Designing a minibinder against an Xcc1710-like domain

An arginine sits in a loop of the target, an Xcc1710-like domain-containing protein from a Rhodospirillaceae bacterium, offering a positive charge and hydrogen bonds beside a hydrophobic patch. Facing it is a helical minibinder of 74 residues. All structures here are computed, and the effects on binding are estimates that no experiment has checked.

Target sequence: MEITPLVPENRQIVQSYGIGRFKVSQIEYESSIIVLPLRTLSWAVKALNDINYQNLAPILEEDTKIDILLIGCGKSMQLLPRDFSERWRQNSVAVDVMDTGAACRTYNILSAEGRRVAAALIALD

Starting binder: SRYTPEELELMRQWLEASTERIRRQLPEELEADGDAGMPPEEQEREFQRILRLSQRSSERAQEYLAALAEAAAQ

A model of the two together, with the target as the first chain:
């Protein structure tokens, strides 16, 4: 009996990351990025304090409903204001913040299991 | 898009299998892909965070599948 994943195949995979860059599903990016289940976008954000609801709009606009938003905040763990996460929870999106490397690893594990996950990754500087 | 009741049940079964697979295999995957210098305490926290996120994702996906099943019954 074949089990059917919630998100279709050809999901994104973060292959590598480095200073100012990422490689996602064979495509190289020289900026921060938003990795959605089936596509990746360049992202103008360079620091955690630059994040707002407008520059994360793709998360709520995606046809595939996103359950988990991972935020990779750069080299070291940083904290978001409490009310930021609560506003995302009102849209049924759980937000978790971690360093960019951890976010890449976490995204790949959840995405490989067909989960409805997105990652907003601030590039290392 | 619309799914048959059989497809929805297979998706539910996939969610259960997926969560269990993560629980069983994740420690080895983190050790293989992780930073070799990561202290065991940090590895454990990362593992528990991923498990928690997986469980949260499963809860939301089950709510979604239940909604699809109800719509298909109309």
């Amino acid at each position: 009996m074949e089990i059917t994943p919630l998100v279709p195949e050809n999901r994104q995979i973060v292959q590598s990351y480095g200073i100012g860059r990422f490689k996602v599903s064979q495509i190289e990016y020289e900026s921060s990025i938003i990795v959605l289940p089936l596509r990746t976008l360049s992202w103008a954000v360079k620091a955690l304090n630059d994040i707002n609801y407008q520059n994360l709009a793709p998360i709520l606009e995606e046809d595939t409903k996103i359950d988990i938003l991972l935020i990779g905040c750069g080299k070291s763990m940083q904290l978001l204001p409490r009310d930021f996460s609560e506003r995302w929870r009102q849209n049924s999106v759980a937000v978790d913040v971690m360093d960019t490397g951890a976010a890449c690893r976490t995204y790949n594990i959840l995405s490989a299991e067909g989960r409805r996950v997105a990652a907003a990754l601030i590039a290392l500087d | 898009s619309r799914y048959t009741p059989e497809e929805l049940e297979l998706m539910r079964q996939w969610l259960e299998a997926s969560t269990e697979r993560i629980r069983r295999q994740l420690p080895e995957e983190l050790e293989a892909d992780g930073d070799a210098g990561m202290p065991p305490e940090e590895q454990e926290r990362e593992f528990q965070r991923i498990l928690r996120l997986s469980q949260r994702s499963s809860e939301r996906a089950q709510e979604y599948l239940a909604a699809l099943a109800e719509a298909a019954a109309q």

That arginine is target Arg115, and the patch includes target Ile68, Ile109 and Leu110. Each round mutates the binder and compares the variant with the parent sequence, meaning the best design so far.

1. Binder Ser57, in helix 2, grazes target Asp67, Ile68, Arg115 and Arg116. Would p.Ser57Thr make binding worse or better? Far worse, the prediction says. The variant has no reliable placement on the target. Threonine keeps the hydroxyl but adds a branching methyl group, which may crowd this spot or strain the helix.

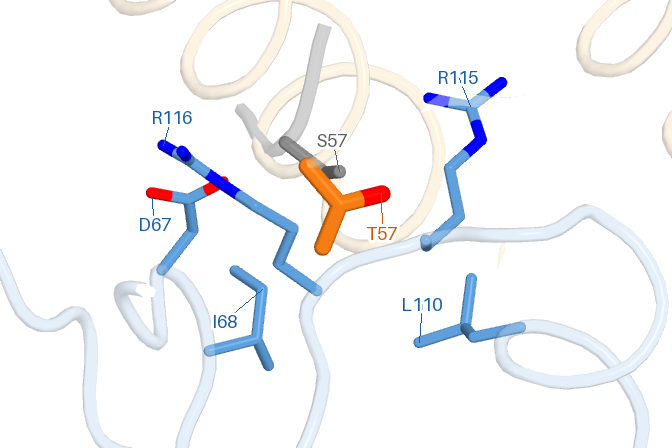
The p.Ser57Thr variant is laid onto the parent's pose, with the old side chain gray, the new one orange, and target Asp67, Ile68, Leu110, Arg115 and Arg116 blue. These views use one predicted model apiece and draw its polar contacts as dashes; the text follows the consensus of the predictions, so the two can differ.

2. Binder Gln25, in helix 1, has no lasting contact with the target. Should we keep or toss p.Gln25Glu? Either, as predicted binding hardly changes, and the parent sequence stays. Glu25 also finds no steady partner, which may explain why its charge matters little here, although some contacts rearrange elsewhere.

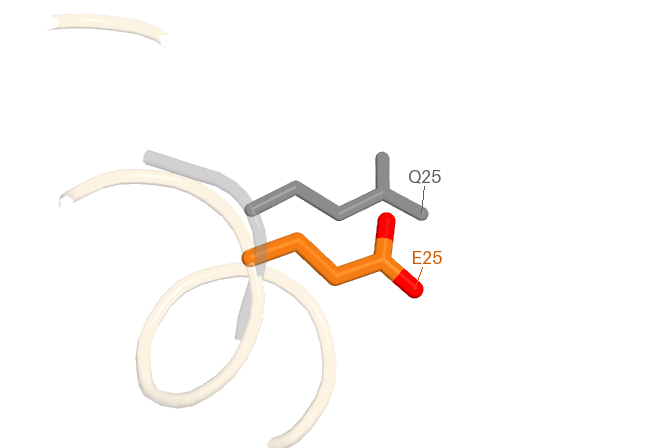
The p.Gln25Glu mutation is shown, with no target residue near enough to draw.

3. Binder Asp33, in helix 1, just brushes target Arg105. Does p.Asp33Arg make the association less stable? Yes, it is predicted to be much less stable. No convincing pose emerges. Reversing the charge puts one arginine near another, so repulsion is a plausible cause.

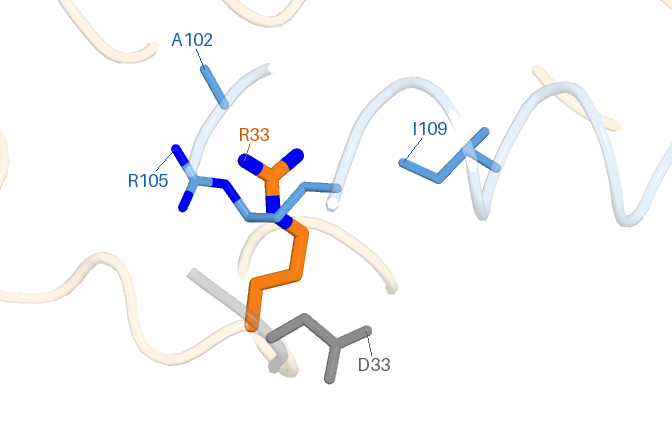
The p.Asp33Arg variant is overlaid on the parent's pose near target Ala102, Arg105 and Ile109.

4. In binder helix 1, Trp14 rests on target Ile3, Pro5, Glu113 and Gly114, and Ile22 on target Glu113. Ala61, in helix 3, skims target Leu6, Asp67 and Arg116. True or false: a variant with p.Trp14Phe, p.Ile22Arg and p.Ala61Val binds about as well as the parent sequence? False; its modelled binding is far worse. The binder shifts, Phe14 and Val61 lack steady contacts, and Arg22 only grazes target Ile109 and Glu113. Binder Ser18 and Thr19 lose their hydrogen bonds to the target, which may contribute, but no single mutation can be blamed.

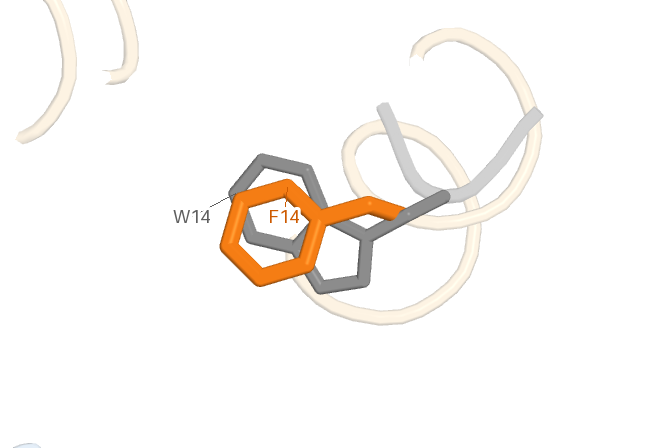
The p.Trp14Phe site is shown with the old binder laid onto the new pose and no target residue in drawing range.

5. Binder Ile50, in helix 2, nestles against target Thr106 and Ile109. After p.Ile50Ser, does binding go down? Yes, predicted binding falls steeply. The complex has no dependable arrangement, probably because a small polar serine cannot cover the nonpolar surface that isoleucine buries.

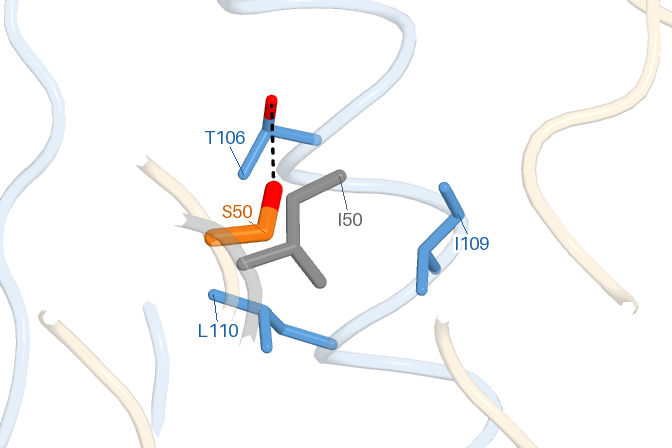
The p.Ile50Ser mutation appears with target Thr106, Ile109 and Leu110.

6. Binder Gln13, in helix 1, has no regular partner on the target. Would p.Gln13Met weaken or strengthen binding? Neither, by the computed estimate, so the parent sequence is retained. Met13 only brushes target Ile3, apparently burying too little surface to matter.

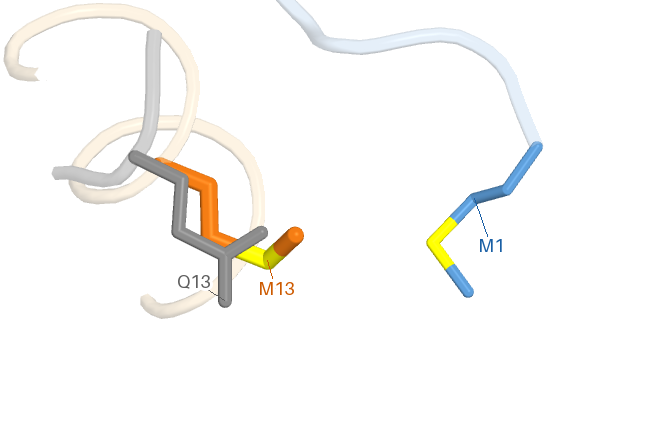
The p.Gln13Met mutation appears with target Met1.

7. In binder helix 1, Arg21 forms a salt bridge with target Glu113, and Leu26 leans on target Ile109. Leu53, in helix 2, lies against target Ile68 and Leu110. Keep or toss p.Arg21Glu, p.Leu26Pro and p.Leu53Ala together? Toss; binding is expected to worsen greatly. No trustworthy pose remains. Charge repulsion, a proline within a helix and lost hydrophobic bulk could each contribute.

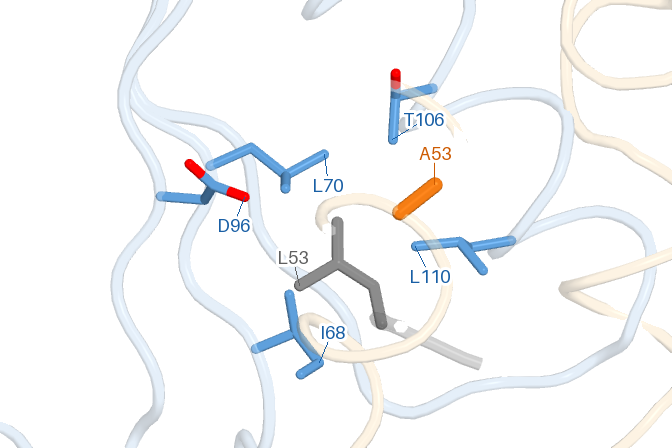
The p.Leu53Ala site is overlaid on the parent's pose among target Ile68, Leu70, Asp96, Thr106 and Leu110.

8. Binder Ser18, in helix 1, hydrogen bonds to target Glu113 and Arg115. Binder Arg21 pairs with the same glutamate, while Ser57 lightly meets the target around Ile68 and Arg115. Do p.Ser18Asn, p.Arg21Tyr and p.Ser57Gly destabilize the association? Yes, severely, according to the prediction. The binder cannot be placed with confidence. Tyrosine cannot keep the salt bridge, asparagine changes the hydrogen-bonding reach, and glycine may loosen helix 2, but their effects cannot be separated.

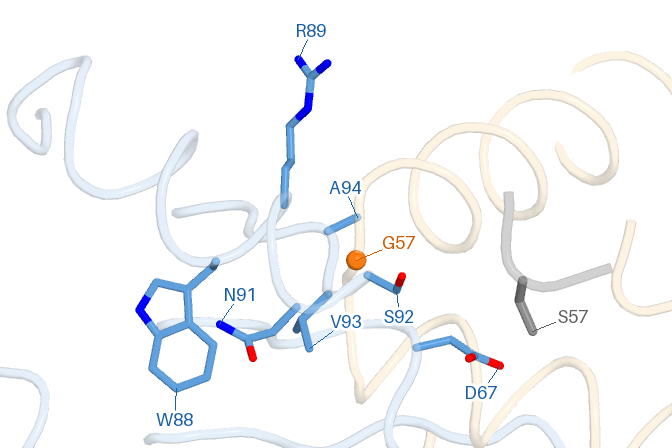
The p.Ser57Gly site is overlaid on the parent's pose, with target residues including Asp67, Trp88, Val93 and Ala94.

9. Binder Ile22 touches target Glu113, Arg52 in helix 2 grazes target Asp96, and Arg60 in helix 3 rests on target Asp67. Is it true that p.Ile22Leu, p.Arg52Lys and p.Arg60Met leave binding about equal? No; the variant is predicted to bind worse. In a shifted pose, Leu22 reaches target Ile109 and Glu113, while Lys52 and Met60 have no steady partners. Binder Leu30 gains packing around target Gln15, but binder Trp14 loses some of its own, and the trade seems unfavorable.

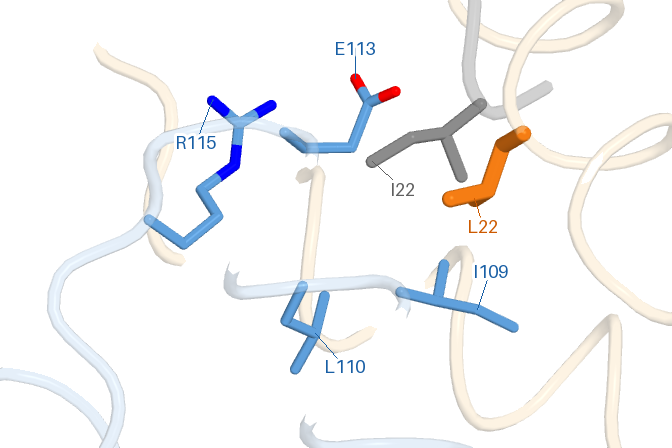
The p.Ile22Leu mutation appears with target Ile109, Leu110, Glu113 and Arg115.

10. Consider again binder Ile50, seated on target Thr106 and Ile109. Does binding drop after p.Ile50Met? Yes, computed binding drops sharply. No reliable pose is found. Since both serine and methionine fare badly, hydrophobicity alone seems insufficient, and the compact, branched shape of isoleucine probably matters.

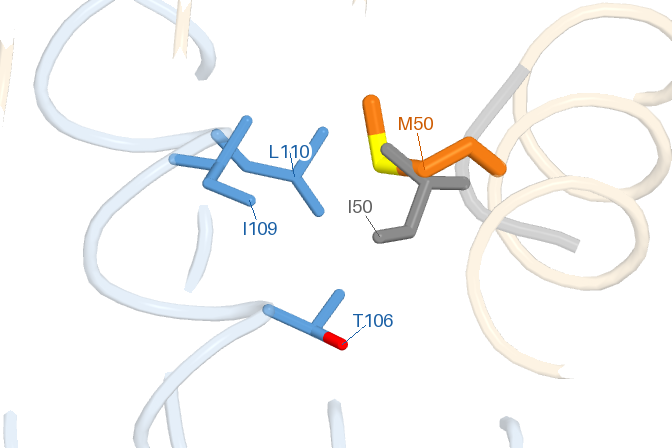
The p.Ile50Met mutation appears with target Thr106, Ile109 and Leu110.

11. Binder Leu10, in helix 1, lies against target Met1. Would p.Leu10Phe give a worse binder or a better one? A far worse one, as modelled. The ring touches target Met1 and Ile3, but binder Met11 leaves target Leu6, binder Arg56 leaves target Ile68, and binder Glu42 approaches the like charge of target Asp99. These changes may outweigh the packing gained here and elsewhere.

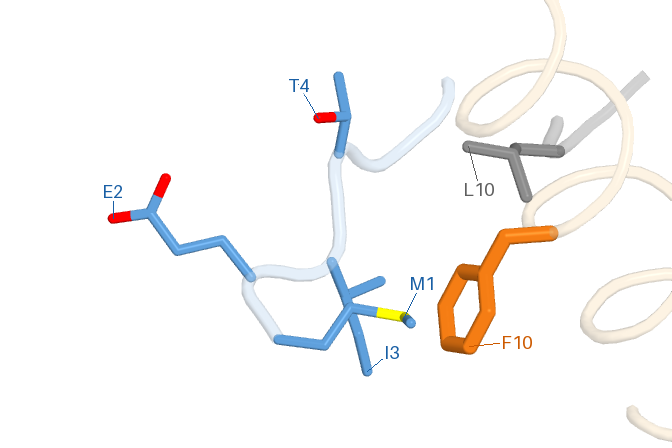
The p.Leu10Phe mutation appears with target Met1, Glu2, Ile3 and Thr4.

12. Binder Leu53 covers target Ile68 and Leu110. Is p.Leu53Asn one to keep or toss? Toss; predicted binding is much poorer. The variant finds no convincing seat. Asparagine is close to leucine in size, but its polar amide is probably costly to bury against hydrocarbon.

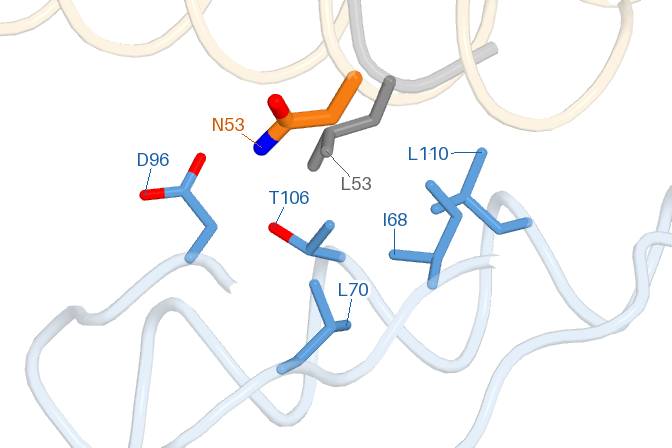
The p.Leu53Asn variant is overlaid on the parent's pose among target Ile68, Leu70, Asp96, Thr106 and Leu110.

13. Binder Trp14 rests on target Ile3, Pro5, Glu113 and Gly114, whereas binder Gln25 and Glu59, the latter at the start of helix 3, lack steady contacts. Do p.Trp14Phe, p.Gln25Glu and p.Glu59Pro make the association less stable? No, it is predicted to become far more stable, and this variant becomes the parent sequence. The pose shifts, bringing Glu25 against target Ile109 and binder Glu29 against target Arg105 and Asn108, with a hydrogen bond to the latter. Phe14 and Pro59 make no steady contact, and binder Ser18 and Thr19 release target Arg115. Proline often suits the start of a helix and might favor the new arrangement. Still, credit belongs to the set: p.Gln25Glu alone is neutral in round 2, and neither other mutation is isolated.

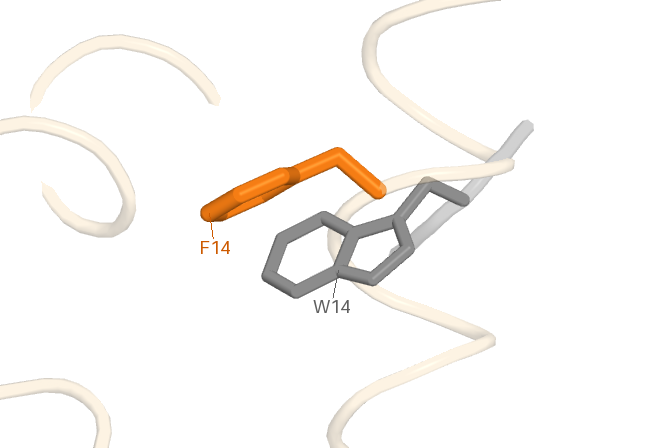
The p.Trp14Phe site is shown with the old binder laid onto the new pose and no target residue close enough to draw.

14. Binder Ser58, in the loop between helices 2 and 3, now only skims target Arg115. True or false: p.Ser58Asp leaves binding about the same? False; modelled binding is far worse. Asp58 does form a salt bridge with target Arg115, and binder Leu30 gains packing. However, binder Glu25 loses target Ile109, and Glu29 loses its packing on target Arg105 and its hydrogen bond to target Asn108. An attractive local pair may pull the wider interface out of register.

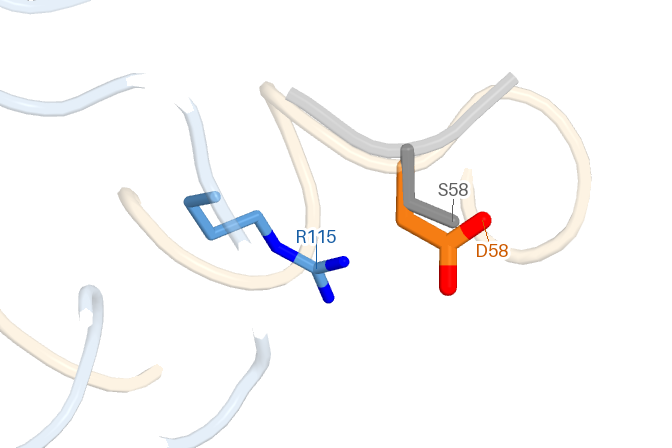
The p.Ser58Asp mutation appears with target Arg115.

15. Binder Leu30, in helix 1, leans on target Arg105. In helix 2, Ser54 hydrogen bonds to target Glu113 and Arg115, while Ser57 touches target Ile68 and bonds to the same Arg115. After p.Leu30Asp, p.Ser54Asn and p.Ser57Trp, does binding go down? Yes, a long way in the prediction. No pose is credible. Tryptophan may be too bulky where even threonine seems unwelcome, though the other mutations could share the blame.

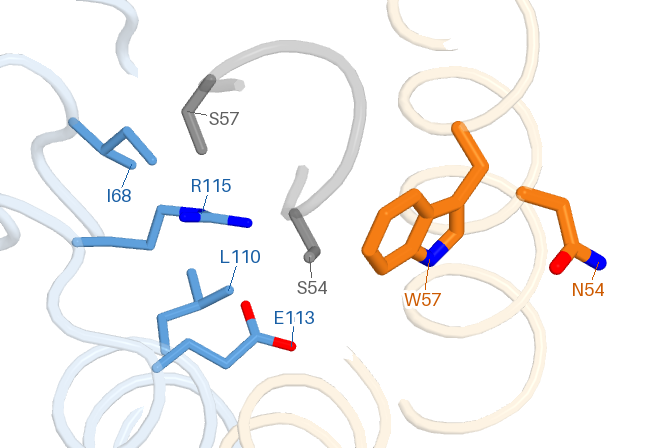
The p.Ser54Asn and p.Ser57Trp sites are overlaid on the parent's pose near target Ile68, Leu110, Glu113 and Arg115.

16. Binder Asp33 now lies against target Tyr17 and Arg105, forming a salt bridge with the arginine. Would p.Asp33Thr make binding worse or better? Better, by the computed estimate, and the mutation joins the parent sequence. Thr33 stays against target Tyr17 and hydrogen bonds to target Arg105. Its methyl group may suit the aromatic ring, and a neutral hydroxyl is probably cheaper to shield from water than a carboxylate.

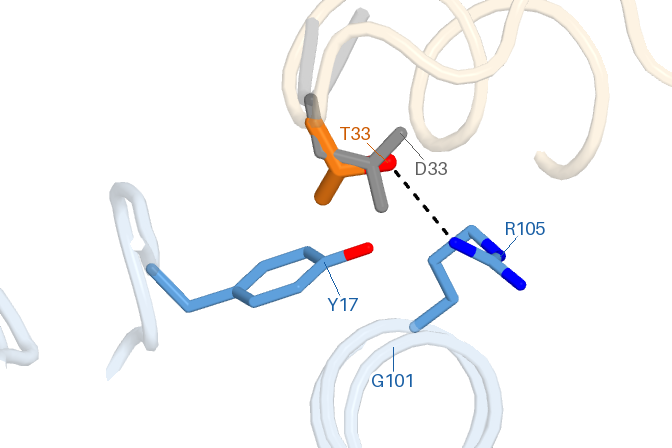
The p.Asp33Thr mutation appears with target Tyr17, Gly101 and Arg105.

17. Binder Ser54 hydrogen bonds to target Glu113 and Arg115 and also has a backbone bond with that arginine. Keep or toss p.Ser54Ala? Either; expected binding is about the same, and the parent sequence keeps serine. Ala54 preserves the backbone bond, while binder Ser18 gains a hydrogen bond to target Glu113 and binder Ile22 settles against target Ile109 and Glu113. These contacts may compensate for the missing hydroxyl.

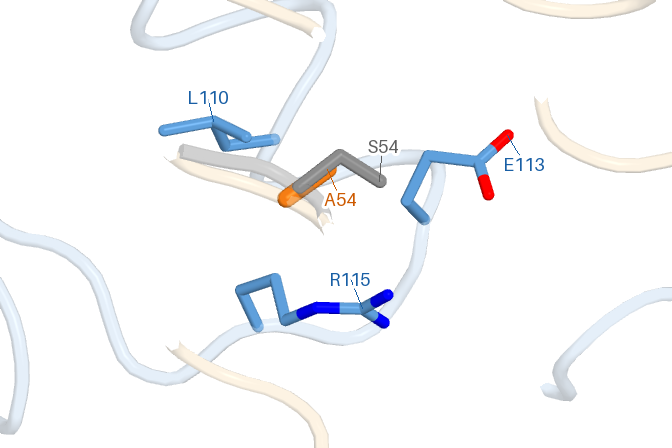
The p.Ser54Ala mutation appears with target Leu110, Glu113 and Arg115.

18. In binder helix 2, Gln43 and Arg56 have no steady target partners, while Ser54 bonds to target Glu113 and Arg115. Do p.Gln43Lys, p.Ser54Ala and p.Arg56Gly make the complex less stable? Yes, its predicted stability falls greatly. The binder has no dependable placement. Since p.Ser54Ala alone is tolerated, suspicion falls on the other mutations or the combination. Their contacts offer no explanation, though glycine may weaken the helix.

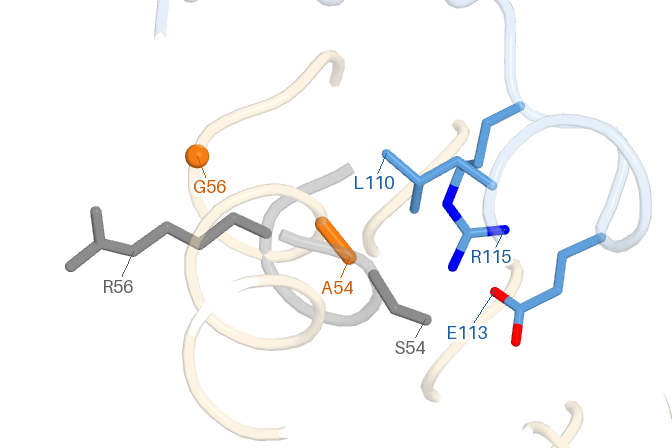
The p.Ser54Ala and p.Arg56Gly mutations appear with target Leu110, Glu113 and Arg115.

19. Binder Leu30 rests on target Arg105, Arg49 in helix 2 lies along target Met98, and Ser57 meets target Ile68 and Arg115. Is it true that a variant with p.Leu30Tyr, p.Arg49Met and p.Ser57Thr binds about as well as the parent sequence? No; it is predicted to bind far worse. No reliable complex emerges. Round 1 makes threonine a suspect, but this round cannot separate it from the other mutations.

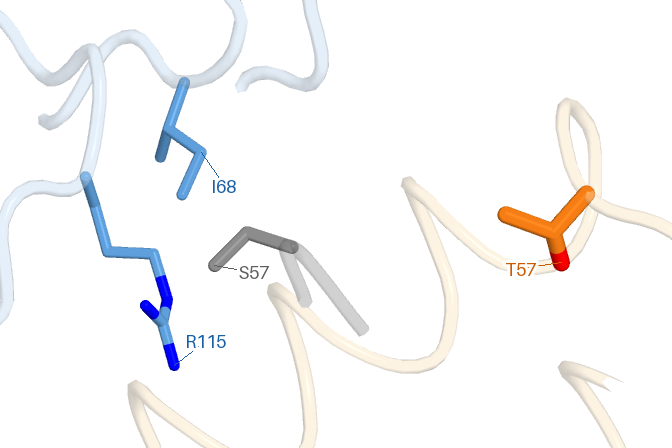
The p.Ser57Thr site is overlaid on the parent's pose beside target Ile68 and Arg115.

The best design overall comes from round 16 and carries p.Trp14Phe, p.Gln25Glu, p.Asp33Thr and p.Glu59Pro. It is predicted to bind far better than the starting binder, with a confidently modelled interface.

Final binder: SRYTPEELELMRQFLEASTERIRRELPEELEATGDAGMPPEEQEREFQRILRLSQRSSPRAQEYLAALAEAAAQ

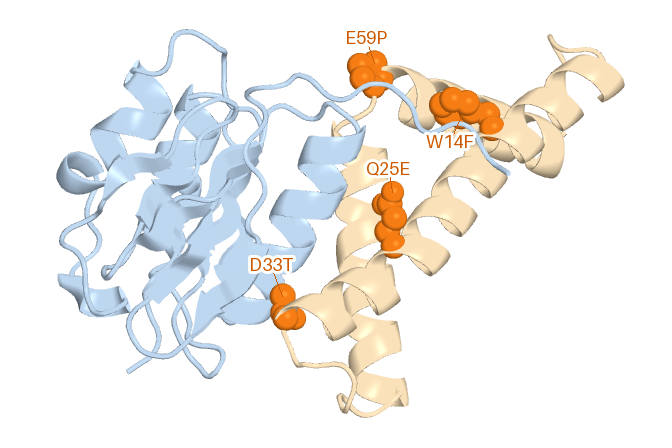
The final complex shows the target in pale blue and the binder in pale orange, with side chains that differ from the start as orange spheres.

What, then, does this target want? The predictions favor a hydrophobic center, with binder Ile50 on target Thr106 and Ile109, Leu53 on target Leu110, and Leu26 on target Ile109. Position 50 appears to need a branched nonpolar shape, and position 53 nonpolar bulk. Beside target Arg115, they favor small binder residues: serine at 57, and serine or alanine at 54.

Around that center, the favored design complements the target's polar groups. Binder Asp35 and Glu46 form salt bridges with target Arg105, while binder Glu29 and Leu30 lie against it and neutral Thr33 links it to target Tyr17. Binder Arg21 and Arg52 pair with target Glu113 and Asp96, respectively.

The predictions argue against polar replacements at binder positions 50 and 53, arginine at 33, extra bulk at 57, phenylalanine at 10 and aspartate at 58. Less certainly, they discourage glycine or proline in the middle of the contacting helices. A new contact appears worthwhile only if the interface as a whole benefits.